Engineer: The target is a steroid delta-isomerase from Actinomycetota, and the binder is a nanobody.

Target: MVASNEDIRTTVQRYLDLVAGGTAAEIVALYAPDAKLEDPVGSDVLVGHDAIRAFYESFEALKKKTNLVTLRTCAGHAAFHFEIVTEAGDMKYRMAPLEVMTFGDDGLITSMRAFWSDQDLVVEA

Starting nanobody: EVQLVESGGGLVQAGGSLRLSCVASGISAKLYNVAWYRQPPGNERDWVATILGRAINYADSVKGRFTVSRDNAKNTLYLQMNSLEPEDTATYYCWDEDNEIWGQGTLVTVSS

Structure prediction before any mutation:
Amino acid sequence: MVASNEDIRTTVQRYLDLVAGGTAAEIVALYAPDAKLEDPVGSDVLVGHDAIRAFYESFEALKKKTNLVTLRTCAGHAAFHFEIVTEAGDMKYRMAPLEVMTFGDDGLITSMRAFWSDQDLVVEA
Amino acid sequence: EVQLVESGGGLVQAGGSLRLSCVASGISAKLYNVAWYRQPPGNERDWVATILGRAINYADSVKGRFTVSRDNAKNTLYLQMNSLEPEDTATYYCWDEDNEIWGQGTLVTVSS
Repeated sequence: MVASNEDIRTTVQRYLDLVAGGTAAEIVALYAPDAKLEDPVGSDVLVGHDAIRAFYESFEALKKKTNLVTLRTCAGHAAFHFEIVTEAGDMKYRMAPLEVMTFGDDGLITSMRAFWSDQDLVVEA
Repeated sequence: EVQLVESGGGLVQAGGSLRLSCVASGISAKLYNVAWYRQPPGNERDWVATILGRAINYADSVKGRFTVSRDNAKNTLYLQMNSLEPEDTATYYCWDEDNEIWGQGTLVTVSS
């Protein structure tokens, strides 16, 4: 049975809340054990909980806020656009990636691909 | 516990190049989220460049001339400065956002 659109929408919002204020362990718990992460698309694909956890650990200490802009769900997939603002030093860093996720029947994320490049990182005082 | 030490500053003629290093030490030293700032003589500290995870950005005044990079194996952040101008004269500091620690700075003087 494919994960419902309602369950996927709930998981995407929880994912963004955890990226902002949660732990890497909490985020990884949303991922299937053999899930794949490519962030950004074109970088090395990370596979499995250990690699994915290390990725989110690298951002865990940062002061971040997330805002979901647009979400579409269908057939066990999510495509969404969100904004993340990070405060670091004297600056604010704004990024608005597009992401695509696939989900297993158990509702866990099986893959995540994020679309952005360096020119998409906006730096404000 | 975590310490940042900049090096590589010095006197250089306009049009020249320098490479700054910032070495992190300490049990929890990681350079995931790091920046270069500079303080010109008698002025406030200005942002130069940032690595935020995998994303990199630069102040407009240095784009195309400066390149920031990181060597995780050596816990070292680099700033390659090319086509230096007298306006680049400043003390350069590295900043580790994760630990909220400044380095002590390294002086760069660019002469005409």

Where is the site?

Analyst: It spans the target's helical F55, S58, F59 and D118, strand residues including A88, Y93 and V123, and loop residues including D39, L62 and W116. Numbering is sequential along each chain, with no antibody scheme. All structures and binding effects here are computed, not measured.

Engineer: Our first template is the starting nanobody. True or false: A55G/I56L/N57R/D98L is predicted to favor binding.

Analyst: False; predicted binding is worse. In CDR2, G55 largely gives up alanine's packing against the target's W116 and L121, while L56 and R57 keep their backbone hydrogen bonds. CDR3's L98 gains contact with the target's A61. Losing the methyl group may hurt, but the mutations aren't separated.

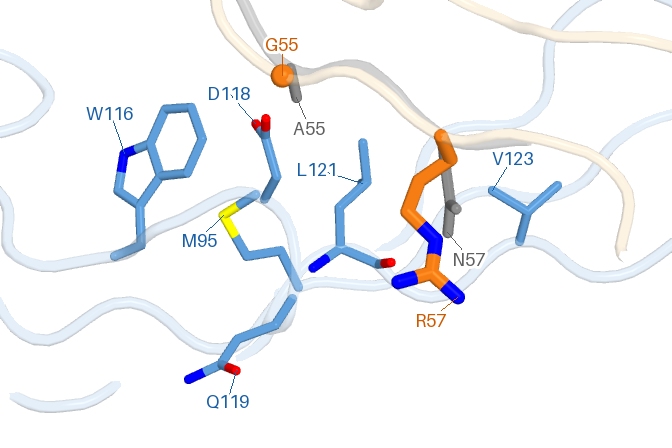
N57R and A55G near the target's W116, D118, L121 and V123, with old side chains gray, new ones orange and target residues blue. Here and below, any dashes link polar atoms that lie close in one sampled model; a bond that most other predictions lack is treated as absent in the text.

Engineer: Is R54T/E97F a predicted improvement or regression?

Analyst: A large regression. CDR2's R54 hydrogen-bonds to the target's S43 and D39 backbone and lies against W116; the short threonine only grazes that patch. In CDR3, F97 loses glutamate's hydrogen bond to the target's G89 backbone. Either loss could matter.

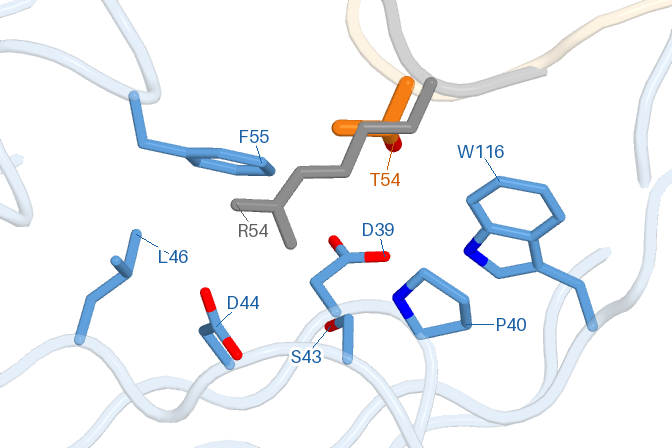
R54T beside the target's D39, S43 and W116.

Engineer: Would I regret ordering Y32E/T50L?

Analyst: Probably; modelled binding gets worse. CDR1's residue 32 still touches the target's S58. In CDR2, L50 meets the target's Y93 and V123 but lacks the hydroxyl that threonine uses to hydrogen-bond to Y93, a plausible cost.

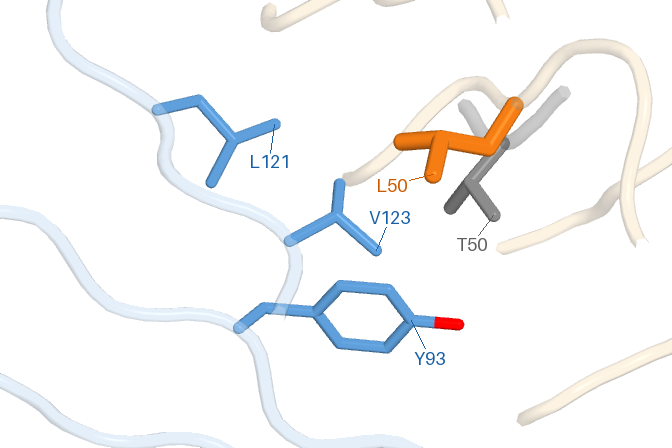
T50L near the target's Y93 and V123.

Engineer: True or false: T50M/E97W should favor binding.

Analyst: False; the prediction is far worse. M50 abandons the target's Y93 for M91, and W97 settles against A88 and M91. The binder's N57 also loses its hydrogen bond to the target's L121, so the added bulk may be shifting the fit.

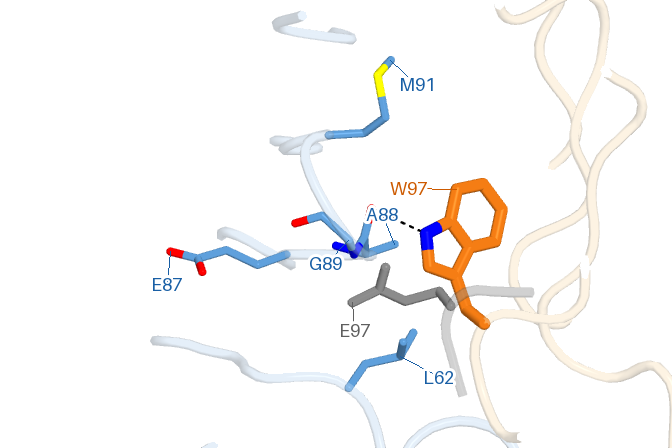
E97W near the target's A88, G89 and M91.

Engineer: Does W95S alone improve or regress the prediction?

Analyst: It regresses sharply. CDR3's tryptophan rests on the target's G89, where the absence of a side chain lets a flat ring approach the backbone. Serine makes no lasting contact, and the framework's Y37 loses its hydrogen bond to the target's D90 backbone. The ring probably supports this edge of the interface.

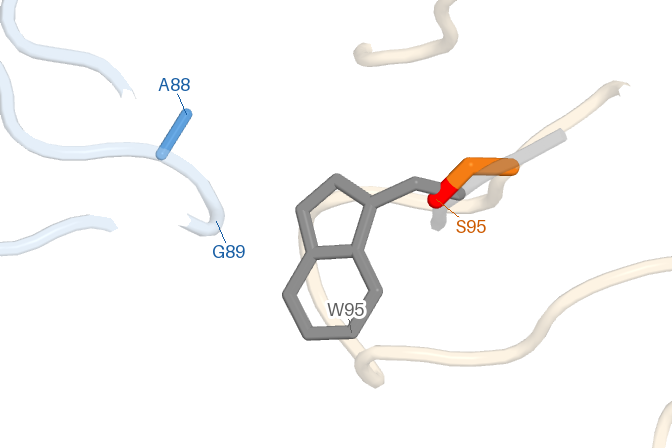
W95S beside the target's A88 and G89.

Engineer: Is L52R/E97K an order I'd regret?

Analyst: Probably; expected binding is far worse, and the nanobody can't be placed reliably. In the template, CDR2's L52 nestles among the target's L62, T86 and Y93, a largely nonpolar spot that seems awkward for arginine. But E97K also reverses a charge, so blame is uncertain.

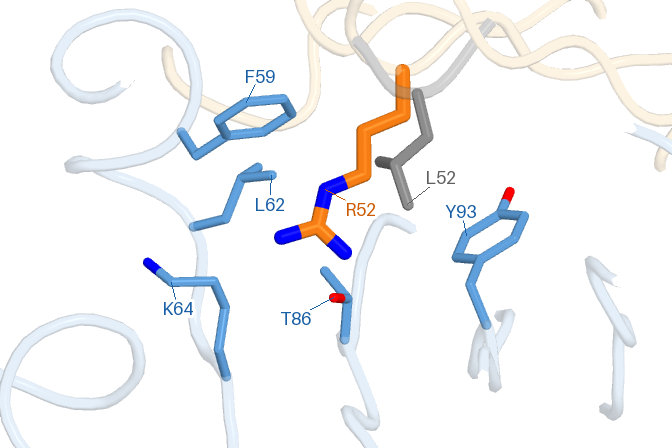
L52R, overlaid on the template's pose, near the target's L62, T86 and Y93.

Engineer: True or false: R54M/A55W/W95Y/E97K is predicted to help binding.

Analyst: False; it fares far worse, again with no dependable placement. The binder loses R54's hydrogen-bonding group, enlarges residue 55 beside the target's W116 and shrinks the ring facing G89. There are no trustworthy new contacts to tell these effects apart.

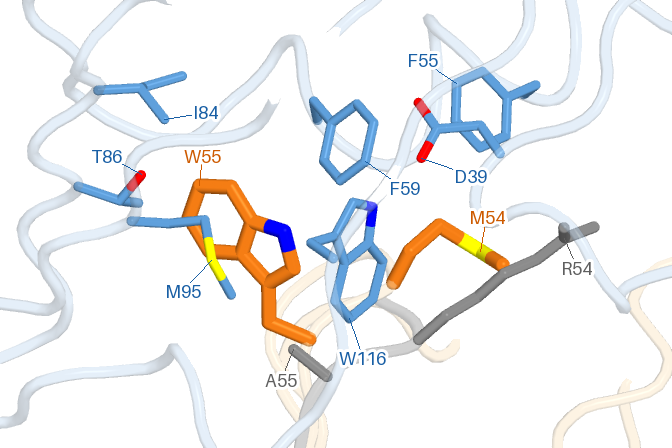
R54M and A55W near the target's D39, M95 and W116.

Engineer: Where does N33S/L52S/I56S/E97K land, improvement or regression?

Analyst: A large predicted regression, with the pose unresolved. In the template, CDR1's N33 hydrogen-bonds to the target's S58 backbone, and both N33 and L52 touch its L62. Serines would offer less surface, but E97K is present here too.

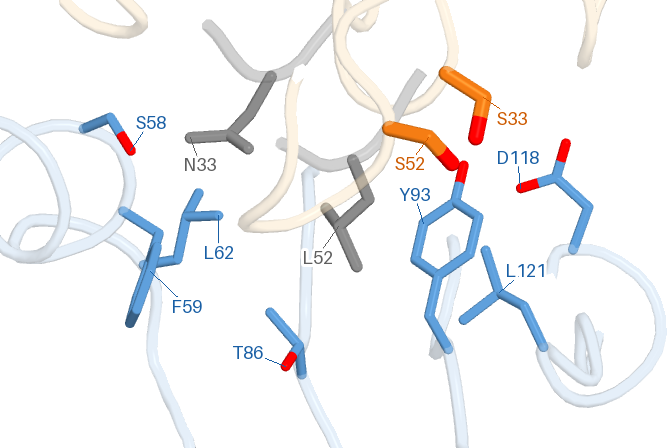
L52S and N33S near the target's S58, L62 and Y93.

Engineer: Would I regret E97K by itself?

Analyst: Probably; predicted binding is far worse, and no convincing pose emerges. Glutamate contacts the target's L62, A88 and G89 backbone. Lysine cannot accept a hydrogen bond, and its charge may be unwelcome near the target's K63. Since this mutation is damaging enough alone, the previous three rounds say little about its companions.

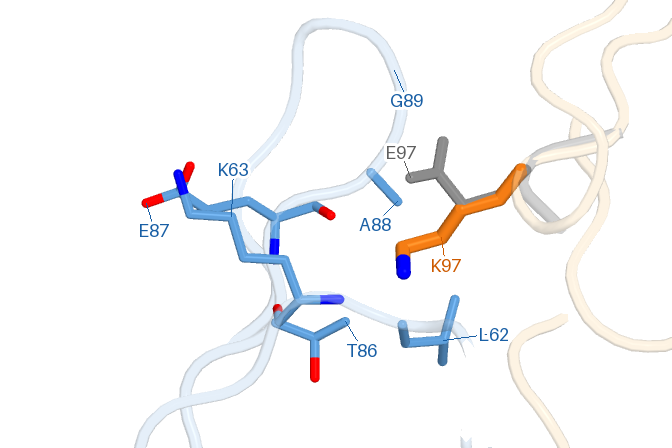
E97K, overlaid on the template's pose, near the target's L62, K63, A88 and G89.

Engineer: True or false: G53D/I56V should strengthen binding.

Analyst: False; it is computed to be far worse. V56 keeps the backbone hydrogen bond to the target's D118. CDR2's D53 brings a charge near the target's F55 and F59 while hardly engaging them, and L52 loses contact with the target's T86. Aspartate may sit poorly beside those rings.

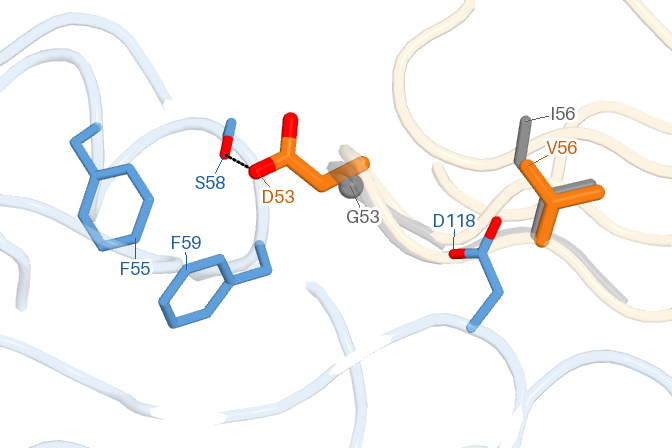
I56V and G53D near the target's F55, F59 and D118.

Engineer: Is R54P a step forward or back in the predictions?

Analyst: A long step back. Proline lies against the target's F55, F59 and W116, but the hydrogen bonds to D39 and S43 disappear. Nonpolar contact apparently cannot replace them, and proline may also constrain the loop.

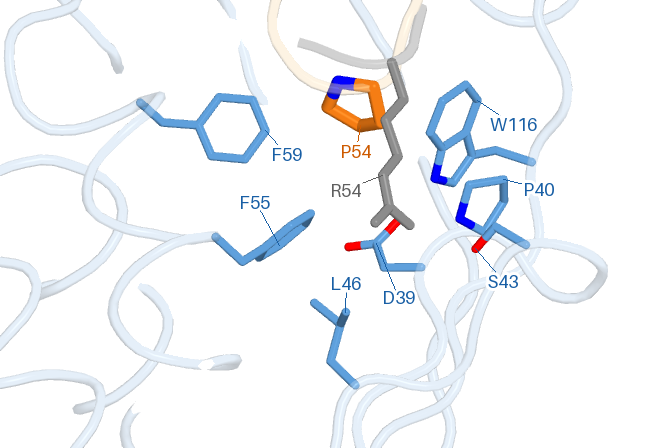
R54P among the target's D39, S43, F55, F59 and W116.

Engineer: Would I regret G53R?

Analyst: Probably; modelled binding is worse. Where glycine only brushes the target's F59, arginine contacts F55, S58 and F59 and hydrogen-bonds to S58. Those gains don't explain the decline. Considering G53D too, the loop may need glycine's flexibility or lack of charge.

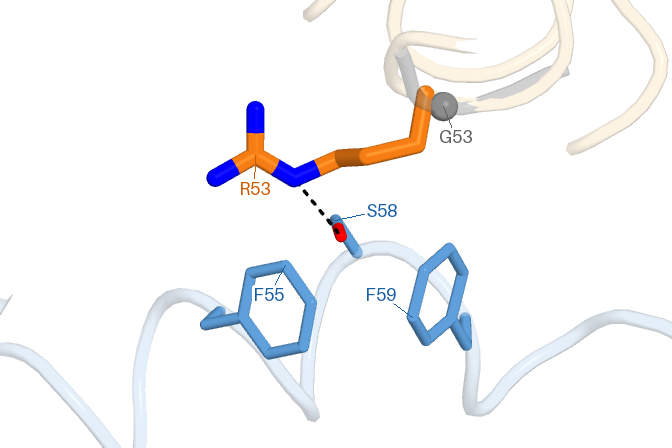
G53R against the target's F55, S58 and F59.

Engineer: True or false: Y32L/A55V/N57Q/E97Y is expected to favor binding.

Analyst: False; it comes out far worse. L32 stays on the target's S58, V55 adds contact with M95, and Q57 and Y97 add hydrogen bonds to D118 and Y93, respectively. However, the binder's L52 and W95 lose the target's T86 and G89. Every variant so far with an aromatic residue 97 fares badly, though always alongside other mutations.

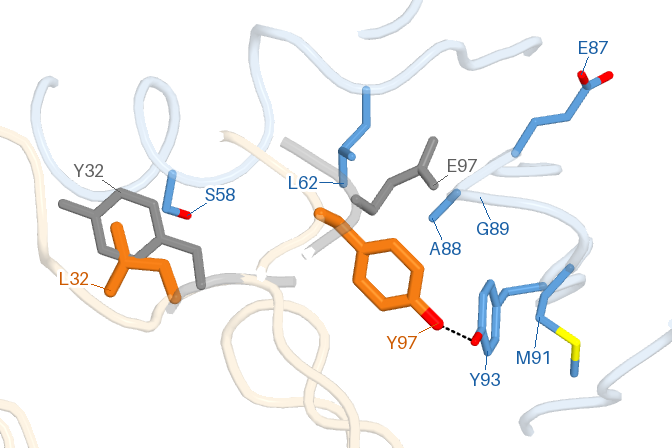
E97Y and Y32L near the target's S58, A88, G89 and Y93.

Engineer: Is Y32D/V34M/E97L/D98S an improvement or a regression?

Analyst: A predicted improvement, and it becomes the template. L97 trades the hydrogen bond to the target's G89 for nonpolar contact with A88 and Y93, which may suit that surface better. D32 still touches the target's S58, S98 skims A61 and L62, and M34 has no stable contact. No mutation can claim the credit alone. The binder's Y37 loses its hydrogen bond here too, so that bond looks dispensable.

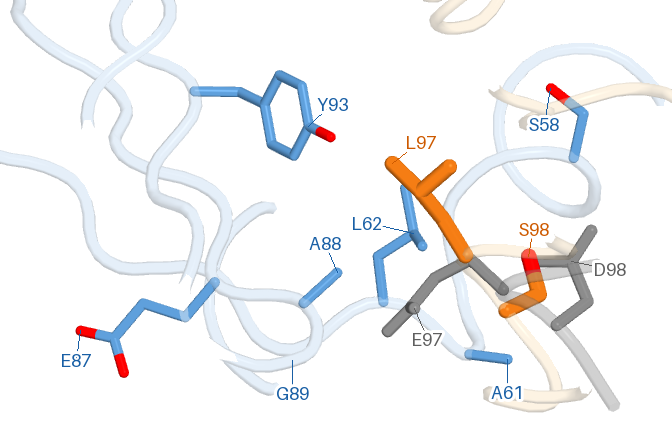
E97L and D98S near the target's A61, L62, A88 and Y93.

Engineer: Would I regret adding L31V?

Analyst: No, predicted binding improves, and V31 joins the template. Neither leucine nor valine at this CDR1 position keeps contact with the target, so contacts offer no explanation. An effect on loop shape is possible.

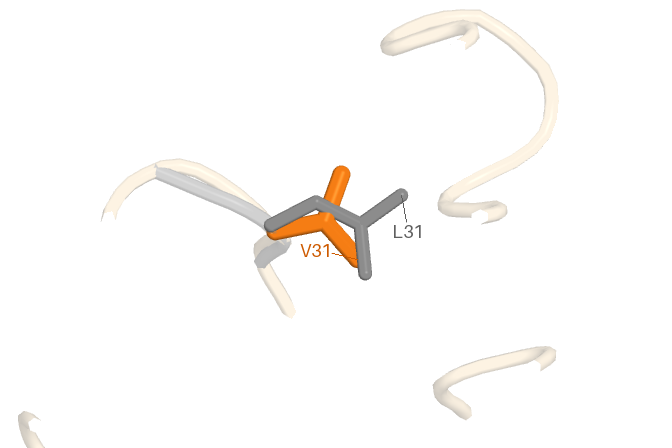
L31V, with no target residue close enough to show.

Engineer: True or false: N57A/N99R should favor binding over that template.

Analyst: True; the prediction improves, and both carry forward. A57 still touches the target's L121 but gives up the hydrogen bond to it and the contact with V123. CDR3's residue 99 makes no lasting contact before or after, while S98 now settles against the target's A61. The contacts don't clearly explain the gain or assign it to either mutation.

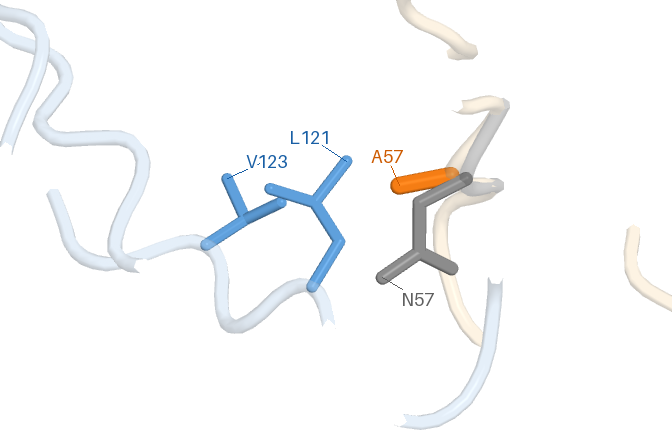
N57A beside the target's L121 and V123.

Engineer: Which design is best overall?

Analyst: That last one, carrying L31V/Y32D/V34M/N57A/E97L/D98S/N99R. It is predicted to bind far better than the start, with a confidently modelled interface.

Final nanobody: EVQLVESGGGLVQAGGSLRLSCVASGISAKVDNMAWYRQPPGNERDWVATILGRAIAYADSVKGRFTVSRDNAKNTLYLQMNSLEPEDTATYYCWDLSREIWGQGTLVTVSS

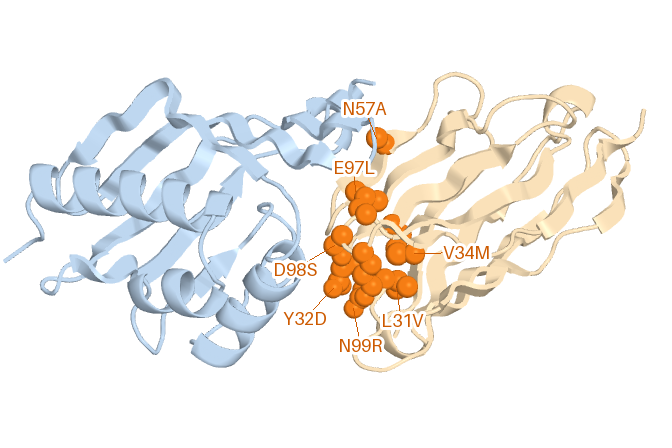
The final complex, with the target pale blue, the binder pale orange and side chains that differ from the start as orange spheres.

Engineer: So what does this target want from a binder?

Analyst: The predictions favor arginine at binder position 54, reaching the target's D39, S43 and W116, tryptophan at 95 over A88 and G89, and glycine at 53. Single mutations support each choice. With less direct evidence, they favor a moderate-sized nonpolar residue such as leucine at 97 against the target's A88 and Y93, threonine's hydroxyl at 50 for Y93, and alanine at 55 and 57 beside W116 and L121.

The best design also retains N33 on the target's S58 and L62, framework W47 on M91 and V123, L52 on T86 and Y93, and the backbone hydrogen bond from residue 56 to D118. Valine at 31 is favored without touching the target.

The predictions disfavor lysine at 97, proline at 54, serine at 95 and charged side chains at 53, and cast suspicion on aromatic rings at 97. Extra contacts alone don't guarantee better predicted binding.